# A minibinder against a predicted Bacteroidota transcriptional regulator

The surface covered on the target, a predicted transcriptional regulator from Bacteroidota, was largely helical, with a band of leucine, methionine and aromatic side chains bordered by charged and polar ones. An 83-residue minibinder lay across it with three helices. All structures and binding effects were computed rather than measured, and may be mistaken.

Target sequence: MSNQKQKPSEAELEILQELWDKPGLTVTDIHQKLEAKKQVGYTTTLKQMQRMHDKGMLSRKKEGKLFIYFAELDEQLIKNSIFSKLSETLFKGSAKDMMMHLLGNQETTEEELRELRQWIEAKEKGGSK

Starting binder: DEALEEYLGFVREQLKPLEESYAGAPDVPFLRMVGAFIATKMYRRRRKKKGRELTEKELKRLANEAMDAFMLLALRALNMLNN

The predicted pose of the binder on its target:
């Protein structure tokens, strides 16, 4: 399975982001980091990391009695792929509306969202800085 | 606010390789603005929660968190548009 062009799922990207930040983590380490942000079970994280290892997204090695994991997907390549694809999609306009909608669902107040829309409008009319 | 500007500088440094890799791509300014919005919102929330000025180390860590959040938002948007 090729891992250079593979687009991770949202759950996989969350795990990759932790391992890009600090490599060589156990399943318990990753679970604790994820649990701080959302409700997730240890077994769910364990199975996800095992699947990612089986798919070639992670490697692991034994350190004592535990496995420590490493991201095999290159951070910059994955970020470039996501950024590039989103940039291509924004030309159609619908991606902008989707991103604004998603921002509103992330505990963004109506006032904050209105400020962003006004800021975008001002930048588009007044020229880029 | 000097701390905010320093912090947004860290965020822009992480975005720079992405923008340079795709120089001339349309709507890069919009993506830059969304990134700045997410980062600013996270800074204000963290500053309020801490009740004090953030250190440079805390600002750099927060910038990493903001970039991670931005990339997750981008991926989610792509997934919803493709499904």
């Amino acid at each position: 399975m090729s891992n250079q062009k593979q687009k991770p799922s949202e759950a996989e990207l969350e795990i990759l982001q932790e391992l890009w930040d600090k490599p060589g983590l156990t399943v318990t380490d990753i679970h604790q980091k994820l649990e701080a942000k959302k409700q997730v079970g240890y077994t769910t994280t364990l199975k996800q990391m095992q699947r990612m290892h089986d798919k070639g997204m992670l490697s692991r090695k034994k350190e004592g009695k535990l496995f420590i994991y490493f991201a095999e997907l290159d951070e910059q390549l994955i970020k470039n792929s996501i950024f590039s694809k989103l940039s291509e999609t924004l030309f159609k306009g619908s991606a902008k509306d989707m991103m604004m909608h998603l921002l509103g669902n992330q505990e963004t107040t109506e006032e904050e969202l209105r400020e962003l829309r006004q800021w975008i409008e001002a930048k588009e009319k007044g020229g880029s800085k | 606010d000097e701390a905010l500007e320093e912090y947004l500088g860290f965020v822009r440094e992480q975005l720079k390789p992405l923008e340079e890799s795709y120089a001339g791509a349309p709507d890069v300014p919009f993506l830059r603005m969304v990134g700045a919005f997410i980062a600013t919102k996270m800074y204000r929330r963290r500053r309020k929660k801490k009740g004090r000025e953030l250190t440079e180390k805390e600002l750099k860590r927060l910038a990493n968190e903001a970039m991670d959040a931005f990339m997750l938002l981008a991926l989610r948007a792509l997934n919803m548009l493709n499904n």

Each variant was built on the reference, meaning the best design up to that point, and compared with it. Edits always refer to the binder.

## The flanks and centre of the binding face

In this binder, K41Q with R76F was predicted to reduce binding. Binder K41, on helix 2, had hydrogen-bonded to target T108 and the Q106 backbone; glutamine bonded to target E112 instead. On helix 3, F76 stayed against target E10 and L102 but could not form arginine's salt bridge to E10. Either polar loss could explain the decline.

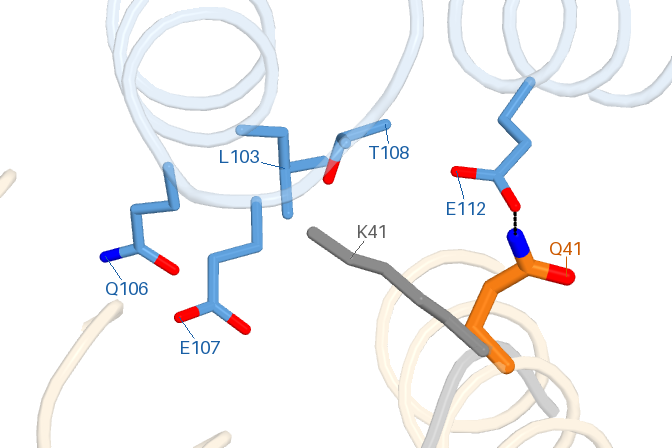
K41Q, with the old side chain in gray, the new one in orange, and target L103, Q106, E107, T108 and E112 in blue. Dashes in these pictures mark polar contacts in a single prediction; the description keeps to bonds found in a majority of the models.

The L31I and F70T variant was dropped, with weaker predicted binding. Isoleucine at helix 2 position 31 kept target F83, L86 and L90 but no longer reached M99. Binder F70, on helix 3, had only grazed that methionine, and threonine made no lasting contact. Together the edits probably left the hydrophobic centre less well filled.

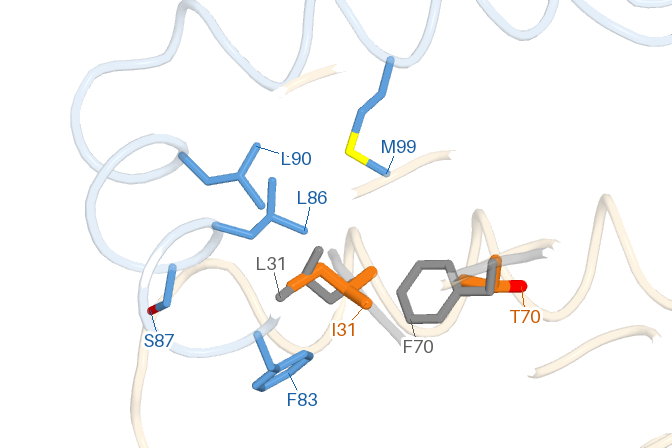
L31I and F70T beside target F83, L86, S87, L90 and M99.

Taken as a pair, L31W and L75W were expected to bind less tightly than the reference. Binder W31, like I31, lost target M99. On helix 3, W75 kept leucine's partners, target K7, E10, L13 and I82, and added a hydrogen bond to the P8 backbone, while binder N79 lost its bond to target K7. The large rings may have fitted less well than leucine despite the added bond.

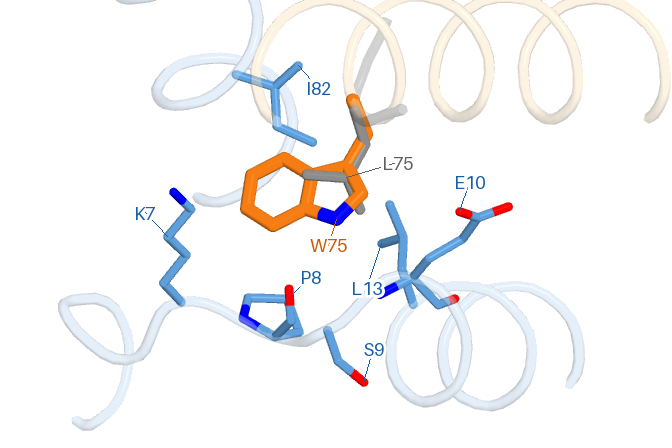
L75W among target K7, P8, S9, E10, L13 and I82.

N64S with R76P sharply reduced predicted binding. No reliable bound arrangement emerged, so the new contacts could not be read. Binder N64 had only brushed target D21, whereas R76 had engaged target E10 and L102. Proline was the likelier cause, since it removes the charge and lacks the backbone amide hydrogen needed within helix 3.

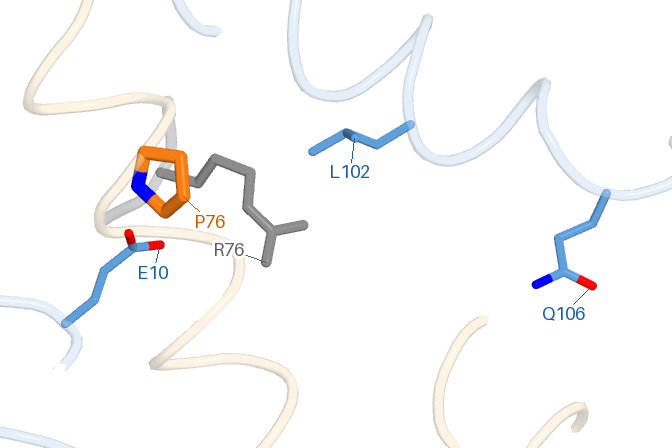
R76P shown with target E10, L102 and Q106.

The F30M and A74V variant brought neither gain nor loss in modelled binding and was not kept. On helix 2, M30 retained target K96, M99 and I120 but gave up L90, and binder D27 lost its salt bridge to target K96. On helix 3, V74 rested against target I82 and L86, which alanine had scarcely reached. These changes may have offset each other, or each may have mattered little.

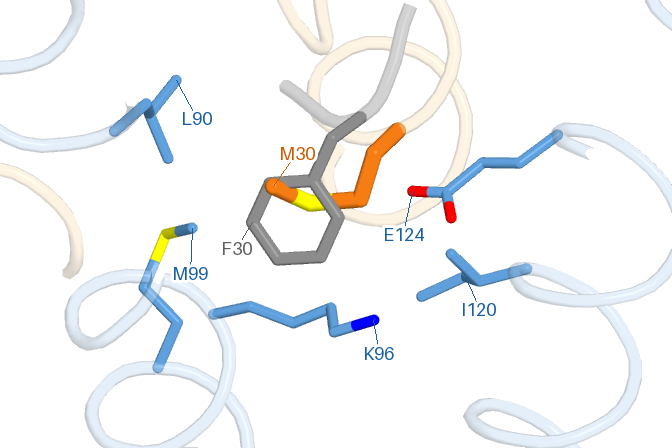
F30M near target L90, K96, M99, I120 and E124.

## Helix 3 and the target's N-terminal region

Taken together, R61L and L75K were predicted to loosen binding. Binder R61 had been marginally in touch with target D21, and leucine found no stable partner. K75 hydrogen-bonded to the target P8 backbone and lay along S9, E10 and L13, but left K7 and I82. Binder L78 also lost target I82, and binder N79 its bond to target K7. Lysine probably suited this partly hydrophobic site poorly.

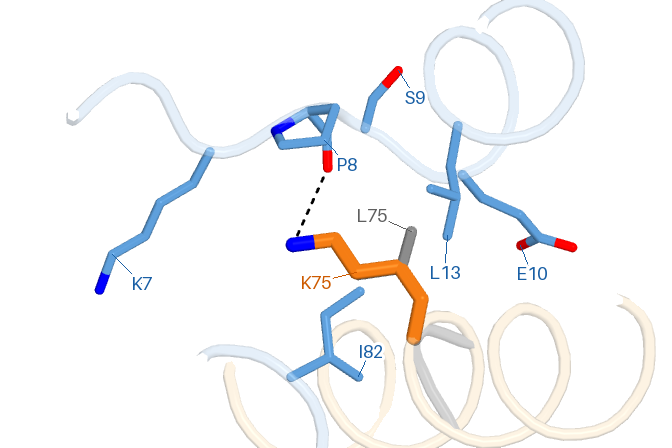
L75K with target K7, P8, S9, E10, L13 and I82.

In this binder, L72H did not appreciably alter predicted binding and was set aside. Histidine stayed against target L13 and E14 and turned leucine's contact with Q17 into a hydrogen bond. Elsewhere, binder N79 gained a bond to target E10, while binder L31 lost target F83. The partly polar surroundings of position 72 apparently accommodated either side chain.

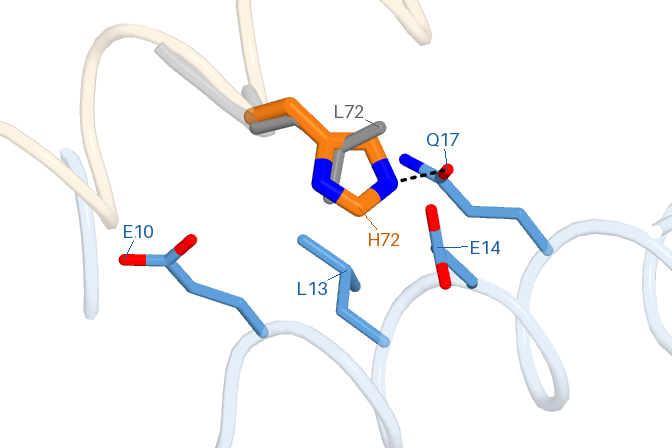
L72H facing target E10, L13, E14 and Q17.

The A25N and L75K variant was discarded, as it was computed to bind worse. Binder loop position 25 only skimmed target S87 with either side chain. K75 again exchanged target K7 and I82 for S9 and the P8 backbone, and binder N79 again lost its hydrogen bond. The repeated decline pointed to L75K, although that edit was never tested alone.

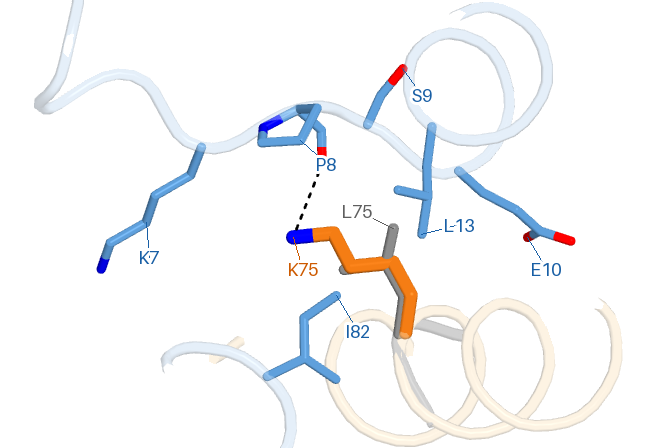
L75K in this variant, alongside target K7 to E10, L13 and I82.

With F30D and M71E, the binder was expected to hold the target far less tightly than the reference. Binder D30 formed a salt bridge with target K96, which binder D27 lost, and abandoned target L90, M99 and I120. On helix 3, E71 kept target K79 and I82, reached L13 and hydrogen-bonded to Q17. Placing carboxylates beside nonpolar surface probably cost more than the new polar contacts returned, though the share of each edit was unresolved.

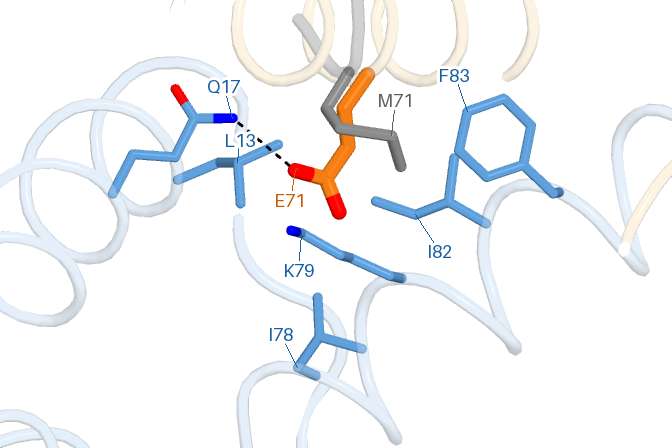
M71E amid target L13, Q17, I78, K79, I82 and F83.

## Helix 2 and its surroundings

M33T with L78A left predicted binding about unchanged, and the reference stood. Binder M33 had spanned target W119, I120 and K123; threonine touched only W119, which binder F37 and T40 now also met. On helix 3, A78 kept target K85 and L86 but lost I82. The added contact around the tryptophan may have compensated for the shorter side chains.

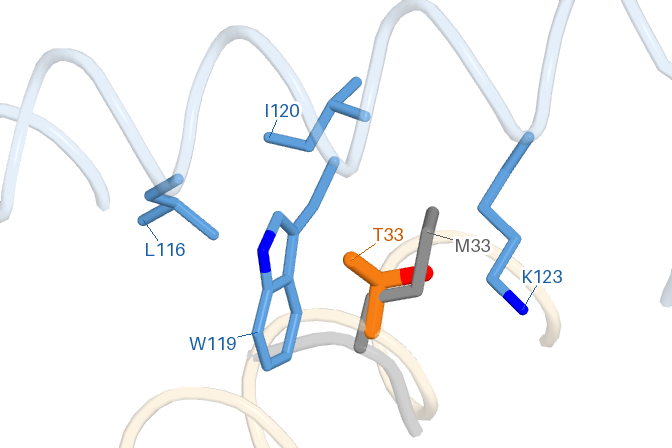
M33T next to target L116, W119, I120 and K123.

The D27F variant showed no predicted gain or loss and was not carried forward. Binder D27, at the start of helix 2, had touched target L90 and paired with K96. Phenylalanine gave up the salt bridge and lay against target S87, L90 and F91, while binder L31 lost target M99. The new aromatic contacts seemed roughly to balance the losses.

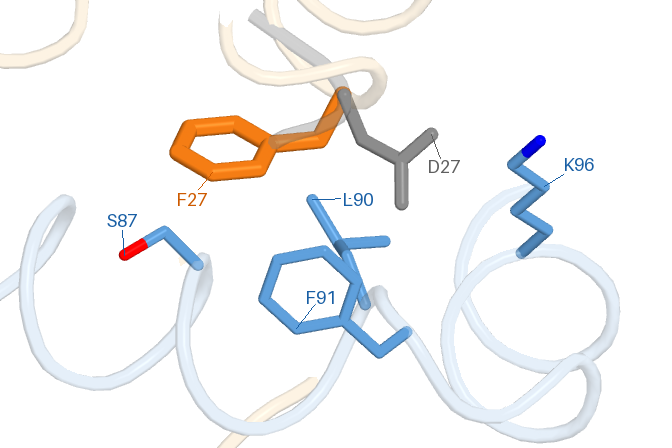
D27F beside target S87, L90, F91 and K96.

Taken alone, D27G was predicted to bind far more tightly, and this variant became the reference. Glycine lost aspartate's contacts with target L90 and K96, but its backbone hydrogen-bonded to the backbone of target S87. Binder V34 also gained target L103, and binder A77 gained target L86. Since phenylalanine had removed the same charge without benefit, the likely advantage was that having no side chain let the backbones approach closely.

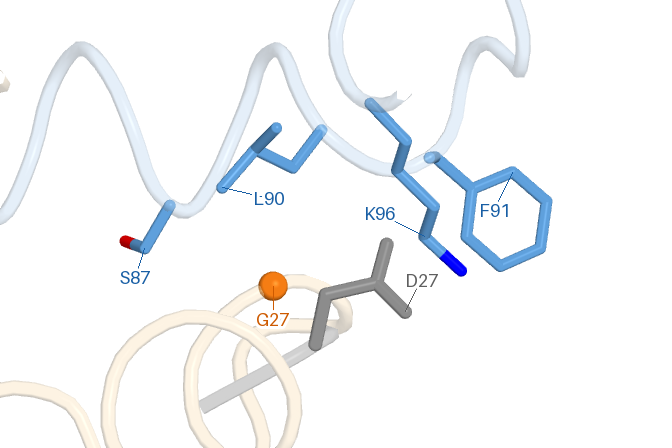
D27G beside target S87, L90, F91 and K96.

## Helix 1, the W119 patch of the target and the end of helix 3

In the G27 binder, E19D with L78F reduced predicted binding. On helix 1, E19 had just reached target F83, and aspartate made no persistent contact. F78 kept target K85 but traded I82 and L86 for K7. The ring may have been too bulky for leucine's hydrophobic site, where the smaller alanine had been tolerated alongside M33T, though E19D could also have contributed.

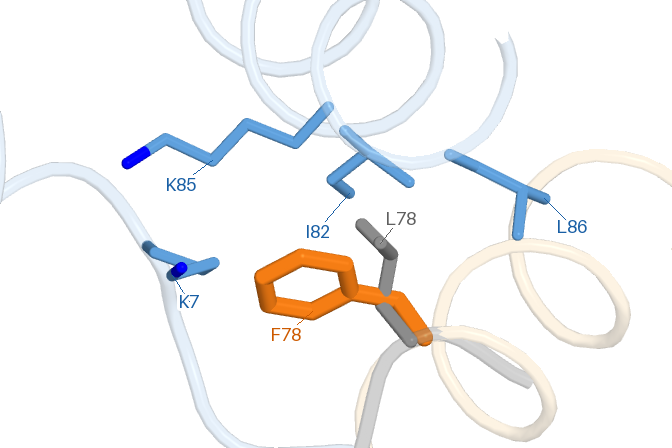
L78F with target K7, I82, K85 and L86.

The Y22A and A36I variant was a keeper, with better predicted binding, and became the reference. Binder Y22 had rested on target N80 and S84, whereas alanine met F83 and S84. Binder P17, E19 and S21 gained target Q76, F83 and N80, respectively, suggesting that helix 1 settled closer without the ring. On helix 2, I36 leaned on target W119, which alanine had hardly touched. Either edit, or both, could have supplied the gain.

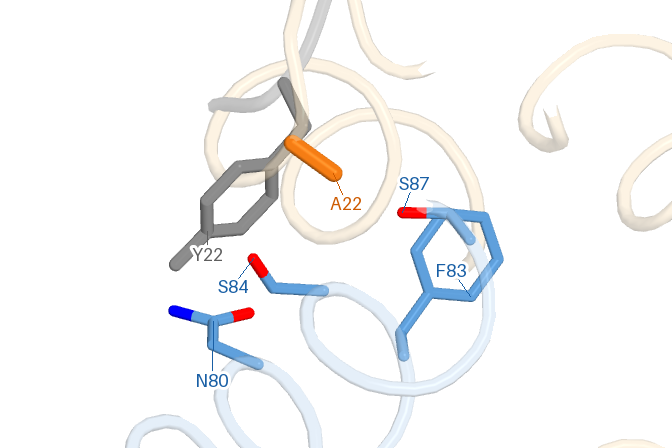
Y22A facing target N80, F83, S84 and S87.

Taken together, M33T and R61K were expected to tighten binding, and both entered the reference. Binder position 33 exchanged target I120 and K123 for W119, again joined by binder F37 and T40. Binder R61 had by now formed a salt bridge with target D21, which lysine did not keep, so its contacts offered no explanation. Closer gathering around the tryptophan may have helped, but M33T had brought no net gain with L78A on the starting binder, so any benefit seemed to depend on context.

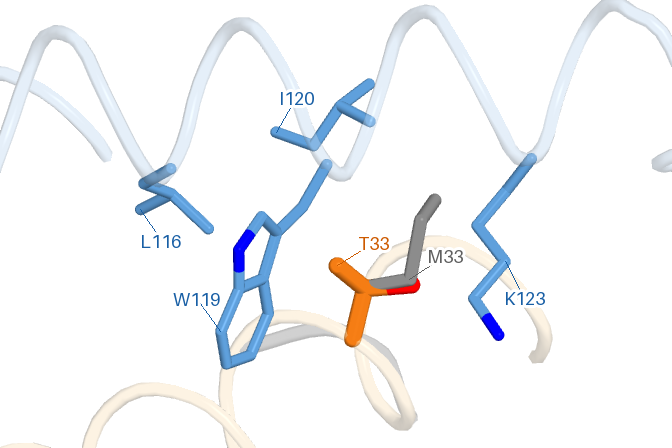
M33T in this variant, with target L116, W119, I120 and K123.

In this binder, A77R weakened modelled binding and was rejected. The helix 3 alanine had sat against target L86 and M99; arginine kept L86 but shifted to M98 and L102. Binder L31, R76 and M80 lost target M99, L102 and M98, respectively. A long, charged side chain in this nonpolar space probably displaced its neighbours.

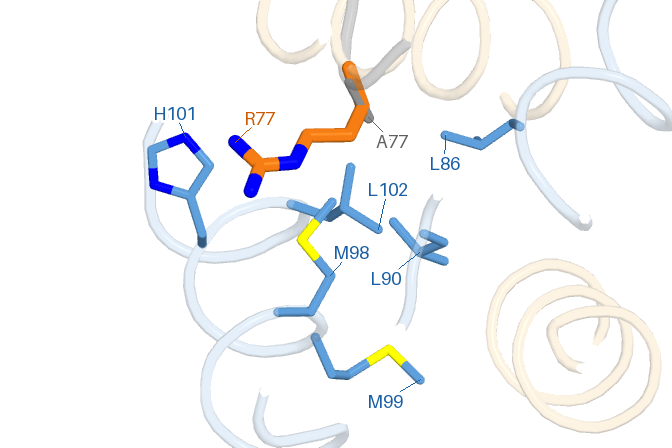
A77R among target L86, L90, M98, M99, H101 and L102.

## The interface as a whole

The best design carried Y22A, D27G, M33T, A36I and R61K. It was predicted to bind far better than the starting binder, with a confidently modelled interface.

Final binder: DEALEEYLGFVREQLKPLEESAAGAPGVPFLRTVGIFIATKMYRRRRKKKGRELTEKELKKLANEAMDAFMLLALRALNMLNN

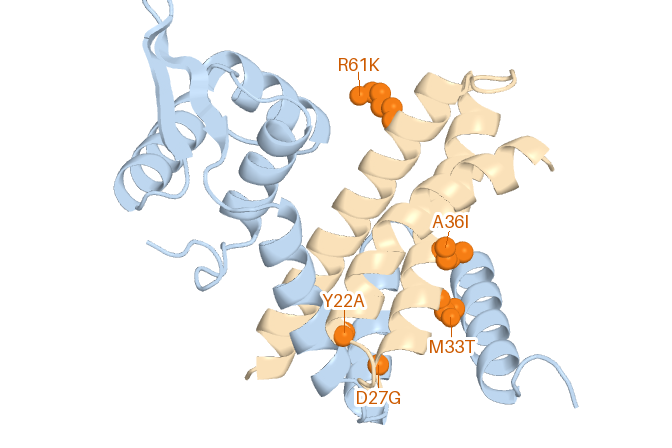
The whole final complex, with the target in pale blue, the binder in pale orange and side chains that differ from the start as orange spheres.

The predictions favored a hydrophobic centre, with binder F30, L31, M71, L73, A77 and L78 covering the band formed by target I82, F83, L86, L90, M99 and L102. Leucine was preferred at binder positions 31 and 75, and alanine over arginine at 77. The clearest single preference was glycine at 27, backbone to backbone with target S87. Alanine at 22 against target F83, and threonine at 33 and isoleucine at 36 around target W119, were also favored, though only as members of paired edits. At the rim, the best design kept polar links from binder K41, R45, R76 and N79 to target T108, E112, E10 and K7, respectively, while binder position 72 had accepted leucine or histidine.

The changes to avoid, mostly inferred from paired edits, were charges at binder positions 30, 71, 75 and 77, large rings in place of the leucines at 31, 75 and 78, loss of the basic side chains at 41 and 76, and proline within helix 3.